Biochemist: The target is a ParB-like nuclease family protein from Solirubrobacter, possibly just one domain of it: MFPTGNTHMDAQRAFDKASRAQRRSAIVNRLRRQCAECLRLQVHDTTFRAVRHASGVKEIPLEEISATVEPARARQFDADFRPSGKRTRARWERLWVAEQRGEVIPPISVVRTHAGYAVIDGHHRVSVAKSRGAITIDAVVSAA

The starting nanobody, numbered sequentially along its chain, is: EVQLVESGGGLVQAGGSLRLSCVASGITISDSSLAWYRQPPGNERDWVATIAGDYLIYADSVKGRFTVSRDNAKNTLYLQMNSLEPEDTATYYCWDDDELIWGQGTLVTVSS

Here is the predicted structure of the unmutated complex.
């Protein structure tokens, strides 16, 4: 992909691409009468409220991040962290621009689960990183 | 307009305590994921602690010494720092992950 040289326009194009991919998946799922819940970002439910500790920032594989601890975020993204609607656009585009400019962006926070990782903080960062084709992302990982 | 304003920094002797405040305006902190970071002189900004929903997460370097809390009525995030060491000398920043903003920072100097 060739950037336009206008970072704001490039962010808009990236969001539109991710949003179109999400909509295509949702349309196909409805036409095939398949499980709509299977396309949604899964909520990792914890019965504990816990103080957690992490040894520092680690690089983790984006493909192992498949859930959230935040129910509100599960409505904003699909299972691949693609945006589900336009509510997230402004924040998503700001983050995309910040990443392009090399601004200091904090690592995400995740909790390790049986199936991989669930996001505590940084859902938009995961979405933007996936849209840019990144393989890993910096994270603070809570031990179980 | 969303703003985060840190305060409470200053000079303290090793072994002492300080409480930092981050007052938010334009958002409701009970709905936000918030964090404390610090930038030691000549170094990059390091993560200290995060509060997101009911989760409190601390860096191992501050375990047992620092406590994060928030007061929703005052729309304020706190960092209680106890047993301070010279290595804790840094500018401390508040971060809001939902709005993608930093505060301006408050300097903490721990003398030996």
């Amino acid at each position: 992909m060739f950037p336009t040289g206008n970072t704001h326009m490039d962010a808009q194009r990236a969001f539109d691409k991710a949003s179109r991919a999400q909509r295509r998946s949702a349309i196909v799922n409805r036409l095939r009468r398949q499980c709509a819940e299977c396309l949604r970002l899964q909520v990792h439910d914890t019965t504990f409220r816990a103080v957690r500790h992490a040894s520092g920032v680690k690089e983790i594989p984006l493909e192992e991040i498949s859930a959230t601890v935040e129910p509100a975020r599960a409505r904003q993204f699909d299972a691949d962290f693609r945006p589900s609607g336009k509510r997230t656009r402004a924040r998503w585009e700001r983050l995309w621009v910040a990443e392009q400019r090399g601004e200091v962006i904090p690592p995400i926070s995740v909790v390790r689960t049986h199936a991989g990782y669930a996001v505590i903080d940084g859902h938009h960062r995961v979405s933007v990183a996936k849209s840019r084709g990144a393989i890993t992302i910096d994270a603070v990982v809570s031990a179980a | 307009e969303v703003q985060l304003v840190e305060s409470g920094g200053g000079l303290v002797q090793a072994g002492g305590s300080l409480r930092l405040s981050c007052v938010a305006s334009g958002i409701t902190i009970s709905d936000s994921s918030l964090a404390w970071y610090r930038q030691p002189p000549g170094n990059e900004r390091d993560w200290v602690a995060t509060i997101a929903g009911d989760y409190l997460i601390y860096a191992d370097s501050v375990k047992g010494r620092f406590t994060v809390s928030r007061d929703n009525a005052k729309n304020t995030l706190y960092l209680q720092m106890n047993s301070l060491e010279p290595e804790d000398t840094a500018t401390y920043y508040c971060w809001d992950d939902d709005e993608l903003i930093w505060g301006q920072g408050t300097l903490v100097t721990v003398s030996s």

Structural biologist: All structures and effects on binding here come from a model, with no assay behind them.

Biochemist: What does S33N + D54G do, in the nanobody's CDR1 and CDR2?

Structural biologist: It is predicted to be beneficial and becomes the template, our best design so far. The start has no reliable binding arrangement, but now N33 rests against the target's D121 and hydrogen-bonds to it, while G54 just grazes the target's A50. An amide suits an acidic partner, though either replacement could explain the gain.

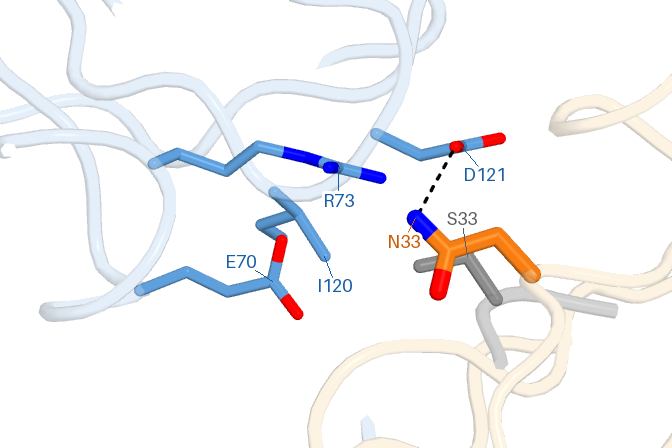
S33N beside target E70, R73, I120 and D121, with the old side chain gray, the new one orange and target residues blue. Dashes in these pictures mark polar contacts in a single prediction; a bond that most other predictions lack is treated as absent in the text.

Biochemist: What about A52L + Y58L, both in CDR2?

Structural biologist: That is a large predicted loss. In the template, the binder's A52 touches target D121, and Y58 lies against target V51 while its backbone hydrogen-bonds to target R52 and A54. The variant cannot be placed reliably, and this step alone doesn't show which leucine is responsible.

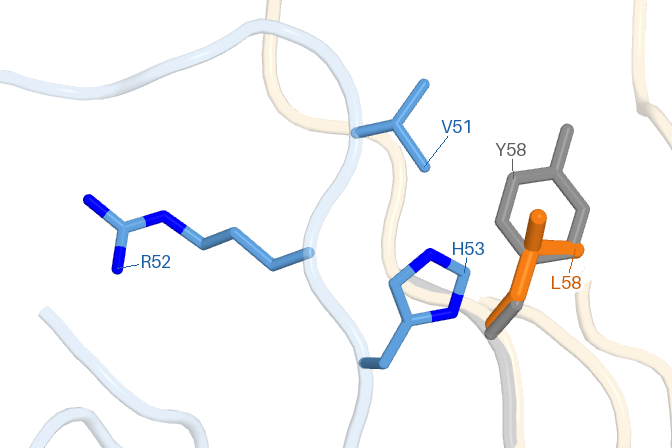
Y58L with target V51, R52 and H53.

Biochemist: How does G54N + Y55R fare in the same loop?

Structural biologist: It is expected to reduce affinity. The binder's G54 only skims target A50, but Y55 nestles against target R52, V69 and I120, and the variant has no convincing fit. Arginine may suit that largely hydrophobic patch poorly, or the loop may need glycine's flexibility.

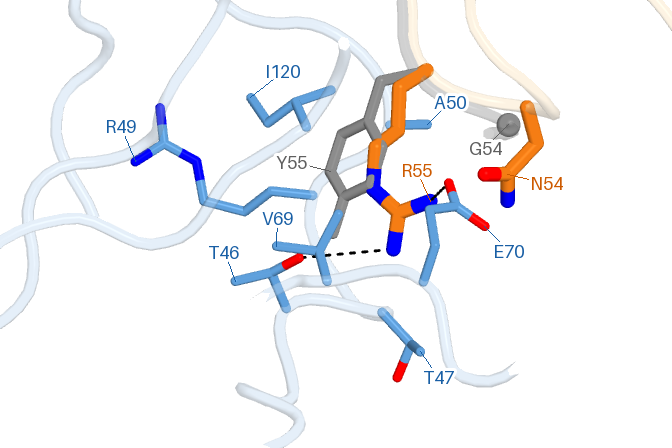
G54N + Y55R with target T46, T47, R49, A50, V69, E70 and I120.

Biochemist: And E99D + L100S, in CDR3?

Structural biologist: The pair is predicted to be deleterious. The template's E99 forms a salt bridge with R94 on a target helix, and L100 leans on that arginine and target L95. With a shorter acid and a small polar group in place of leucine, the binding arrangement becomes uncertain.

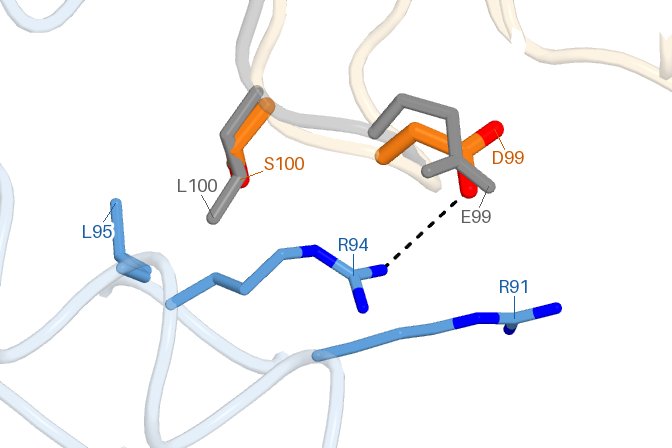
E99D + L100S with target R91, R94 and L95.

Biochemist: What happens with A52L alone?

Structural biologist: It is expected to reduce affinity sharply. Alanine's methyl group sits against target D121, and leucine leaves no dependable placement, probably because there is little room for it. This replacement is enough to account for the earlier loss with A52L + Y58L.

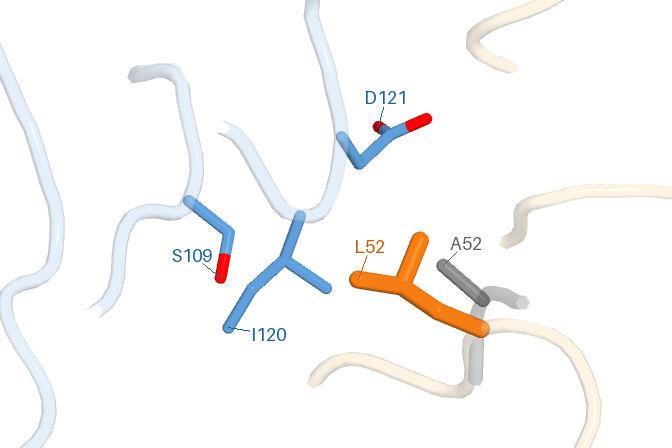
A52L with target S109, I120 and D121.

Biochemist: And E99D alone?

Structural biologist: It is predicted to be neutral, so the template stays. Aspartate, one carbon shorter, gives up the salt bridge and only brushes target R94. That bridge seems dispensable, which points to L100S, alone or in combination, as the trouble in the earlier pair.

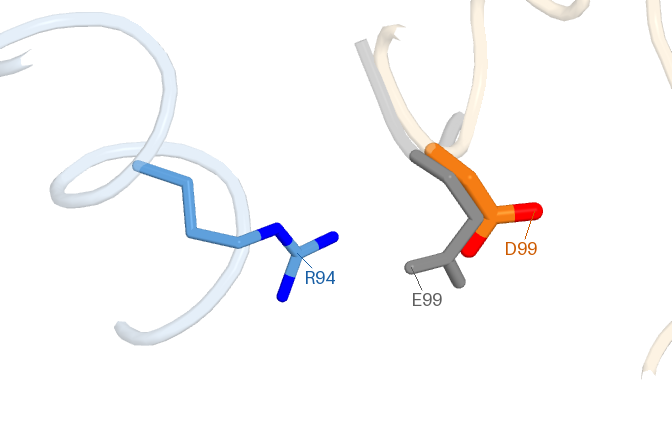
E99D with target R94.

Biochemist: What does Y58E do in CDR2?

Structural biologist: Affinity is expected to stay about the same, and we keep tyrosine. Glutamate preserves the contact with target V51 and the backbone hydrogen bonds to target R52 and A54. Those bonds resemble pairing between β-strands and use no side-chain atoms, which may explain the tolerance.

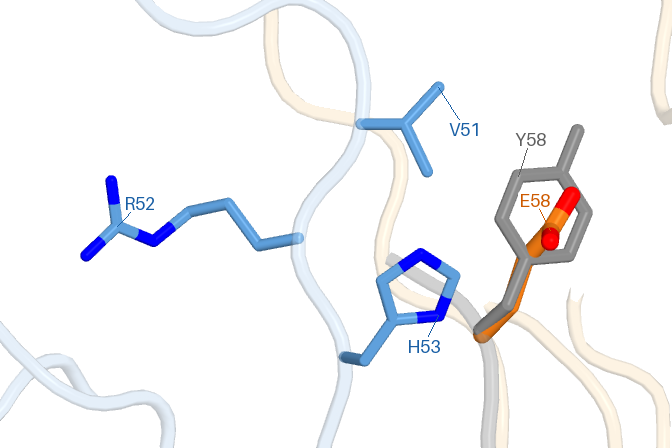
Y58E with target V51, R52 and H53.

Biochemist: How about N33R + I57V, spanning CDR1 and CDR2?

Structural biologist: This step is predicted to be neutral and is not carried forward. R33 keeps touching target D121, forms salt bridges with it and target E70, and hydrogen-bonds to the target's I120 backbone. It also approaches the target's positive R73, which may offset those attractions. The binder's residue 57 stays on target R52 but trades I120 for H53, while its Y55 picks up target A50.

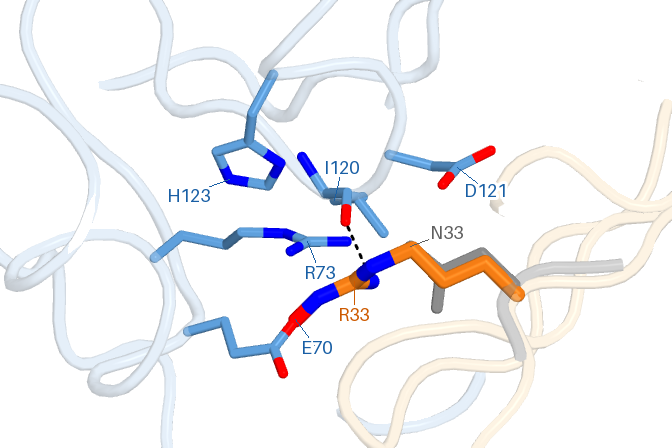
N33R with target E70, R73, I120, D121 and H123.

Biochemist: What comes of N33L + Y58F?

Structural biologist: A large loss is predicted, with no trustworthy placement on the target. Leucine cannot make N33's hydrogen bond to target D121, whereas phenylalanine can still offer Y58's backbone bonds. Since position 58 accepts even glutamate, I suspect N33L, though it isn't isolated.

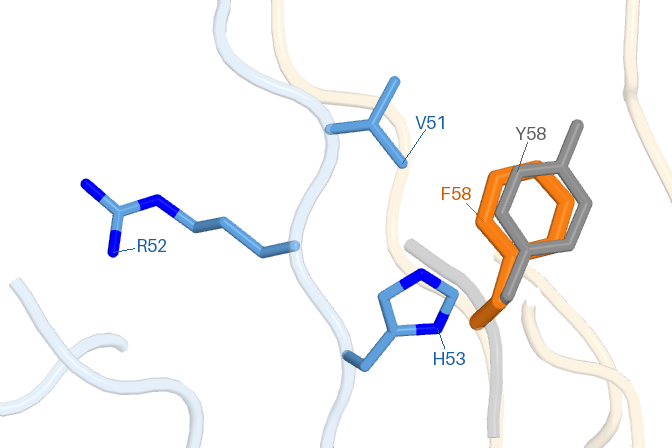
Y58F with target V51, R52 and H53.

Biochemist: And Y55I + I57V, within CDR2?

Structural biologist: That is expected to enhance affinity, and it becomes the template. The binder's I55 keeps target V69 and I120, leaves R52 and reaches T46. Its V57 holds target R52 and again exchanges I120 for H53. A compact aliphatic side chain may fit the hydrophobic patch better than tyrosine, but neither replacement appears alone, so the credit stays with the pair.

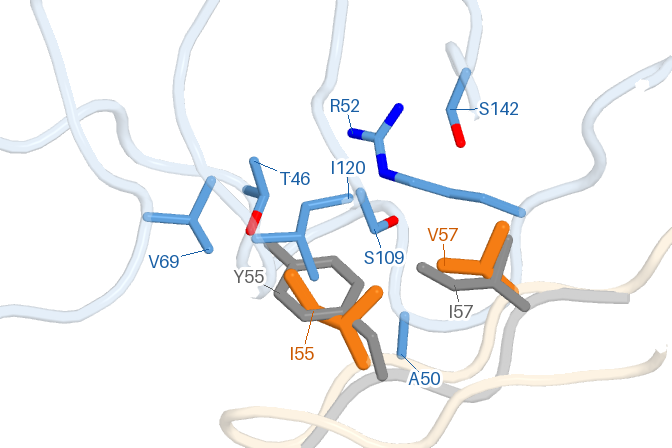
Y55I + I57V with target T46, A50, R52, V69, S109, I120 and S142.

Biochemist: What is the effect of N33I + A52I?

Structural biologist: It is predicted to be strongly deleterious. The template's N33 hydrogen-bonds to target D121, and its A52 fits against target I120 and D121. The variant cannot be positioned with confidence. Losing a polar partner for the acid and crowding alanine's space are both plausible causes, consistent with the leucine variants.

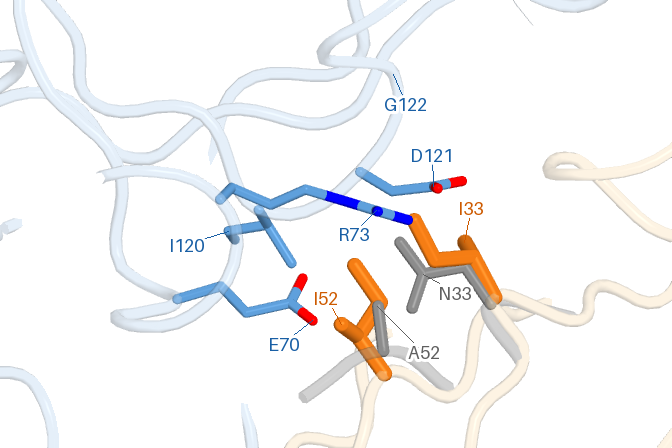
N33I + A52I, overlaid on the template's pose, with target E70, R73, I120, D121 and G122.

Biochemist: What about D97S, in CDR3?

Structural biologist: It brings a large predicted gain and gives us a new template. The binder's D97 has a salt bridge with target R125, but also presses against target D121, negative charge against negative charge. Serine drops the bridge and hydrogen-bonds to D121. Turning repulsion into a hydrogen bond apparently outweighs the lost bridge, even though the binder's D98 now lies near D121.

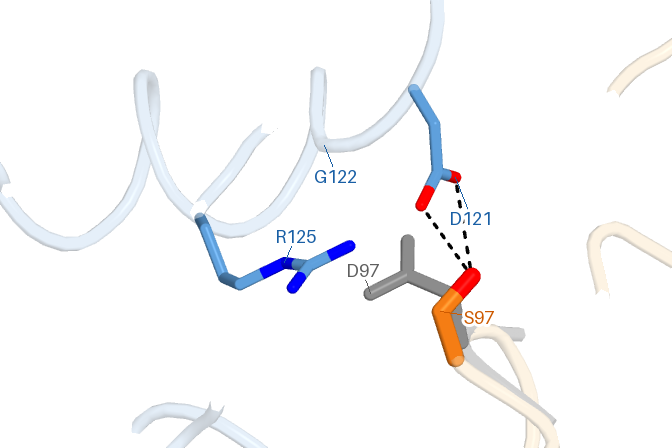
D97S with target D121, G122 and R125.

Biochemist: How does Y58T + E99S compare, across CDR2 and CDR3?

Structural biologist: Little change in affinity is expected, so the template stands. T58 keeps the backbone bonds and adds a hydrogen bond to target H53, but both it and the binder's L56 lose touch with target V51. S99 merely skims target R94, without a salt bridge, and the binder's D98 is no longer close to target D121. These shifts may be minor or may cancel.

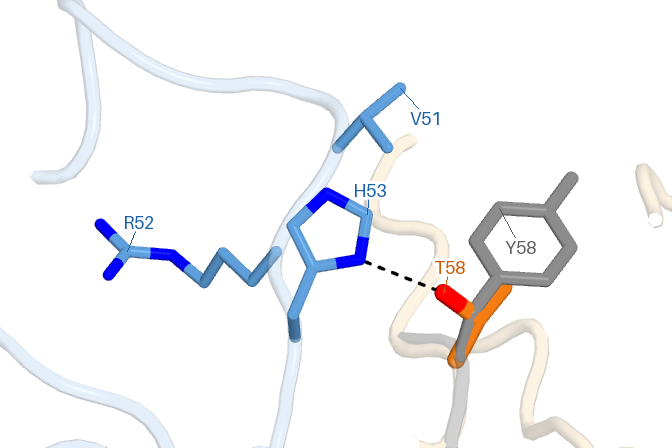
Y58T with target V51, R52 and H53.

Biochemist: And I55L + Y58R, in CDR2?

Structural biologist: The predicted effect is neutral, and neither replacement is kept. The binder's L55 retains target V69 and I120 and also reaches T46 and A50. R58 lets go of target V51 but preserves the backbone bonds, while the framework's D60 gains a hydrogen bond to target H53. Leucine appears to serve the hydrophobic patch about as well as isoleucine.

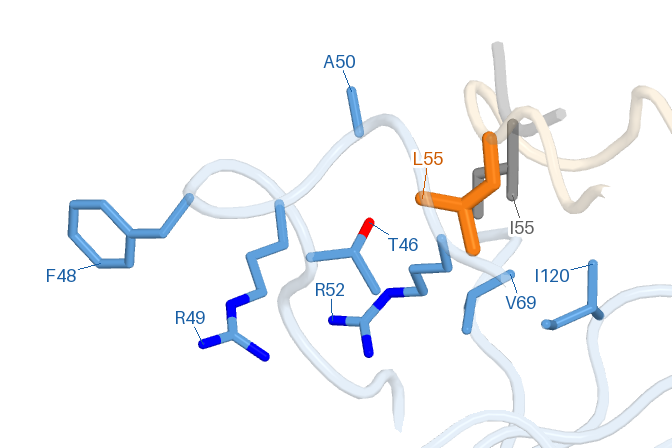
I55L with target T46, F48, R49, A50, R52, V69 and I120.

Biochemist: What does Y58L + L100I do, in CDR2 and CDR3?

Structural biologist: It is predicted to be neutral, leaving the template unchanged. L58 shifts its contact from target V51 to H53, with the backbone bonds intact. I100 loses target R94 but stays on L95, so keeping a hydrophobic side chain there may be enough.

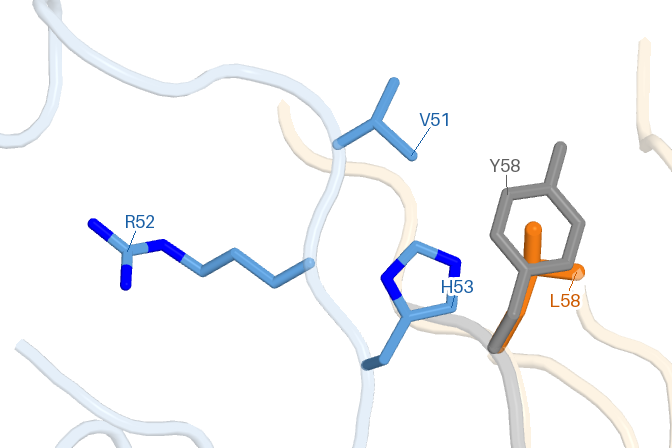
Y58L with target V51, R52 and H53.

Biochemist: Which design comes out best overall?

Structural biologist: The one carrying S33N + D54G + Y55I + I57V + D97S. It is a large predicted gain over the start, although confidence in its interface is only moderate. Its sequence is: EVQLVESGGGLVQAGGSLRLSCVASGITISDSNLAWYRQPPGNERDWVATIAGGILVYADSVKGRFTVSRDNAKNTLYLQMNSLEPEDTATYYCWDSDELIWGQGTLVTVSS

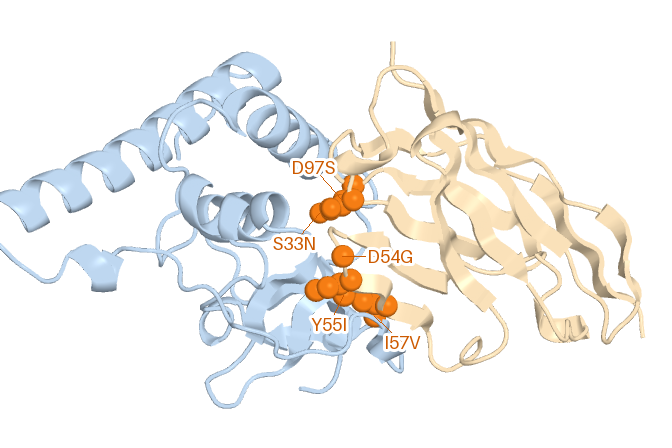
The whole final complex, with the target pale blue, the binder pale orange and side chains that differ from the start as orange spheres.

Biochemist: So what does this target want from a binder?

Structural biologist: The predictions favor hydrogen-bond donors around the target's D121: serine at binder position 97 and asparagine at 33, where arginine also seems tolerated. They favor a small alanine at 52, next to target I120, and isoleucine or leucine at 55, against target V69 and I120. G54 and V57 belong to beneficial pairs, with their own contributions unresolved.

The backbone of binder residues 56, 58 and 60 pairs with the target's stretch from A50 to A54, and position 58 accepts varied side chains. In CDR3, D98 forms salt bridges with target R73 and R91, and a hydrophobic residue at 100 covers target L95, while E99's bridge looks optional. In the framework, Y37 and W102 join CDR3's W95 around target P106, and W47 meets target A54 and V140. No step probes these aromatic residues or D98.

The predictions argue most clearly against an acid at binder position 97 and bulk at 52. On evidence from paired replacements only, they also discourage hydrophobic residues at 33, serine at 100, and G54N + Y55R.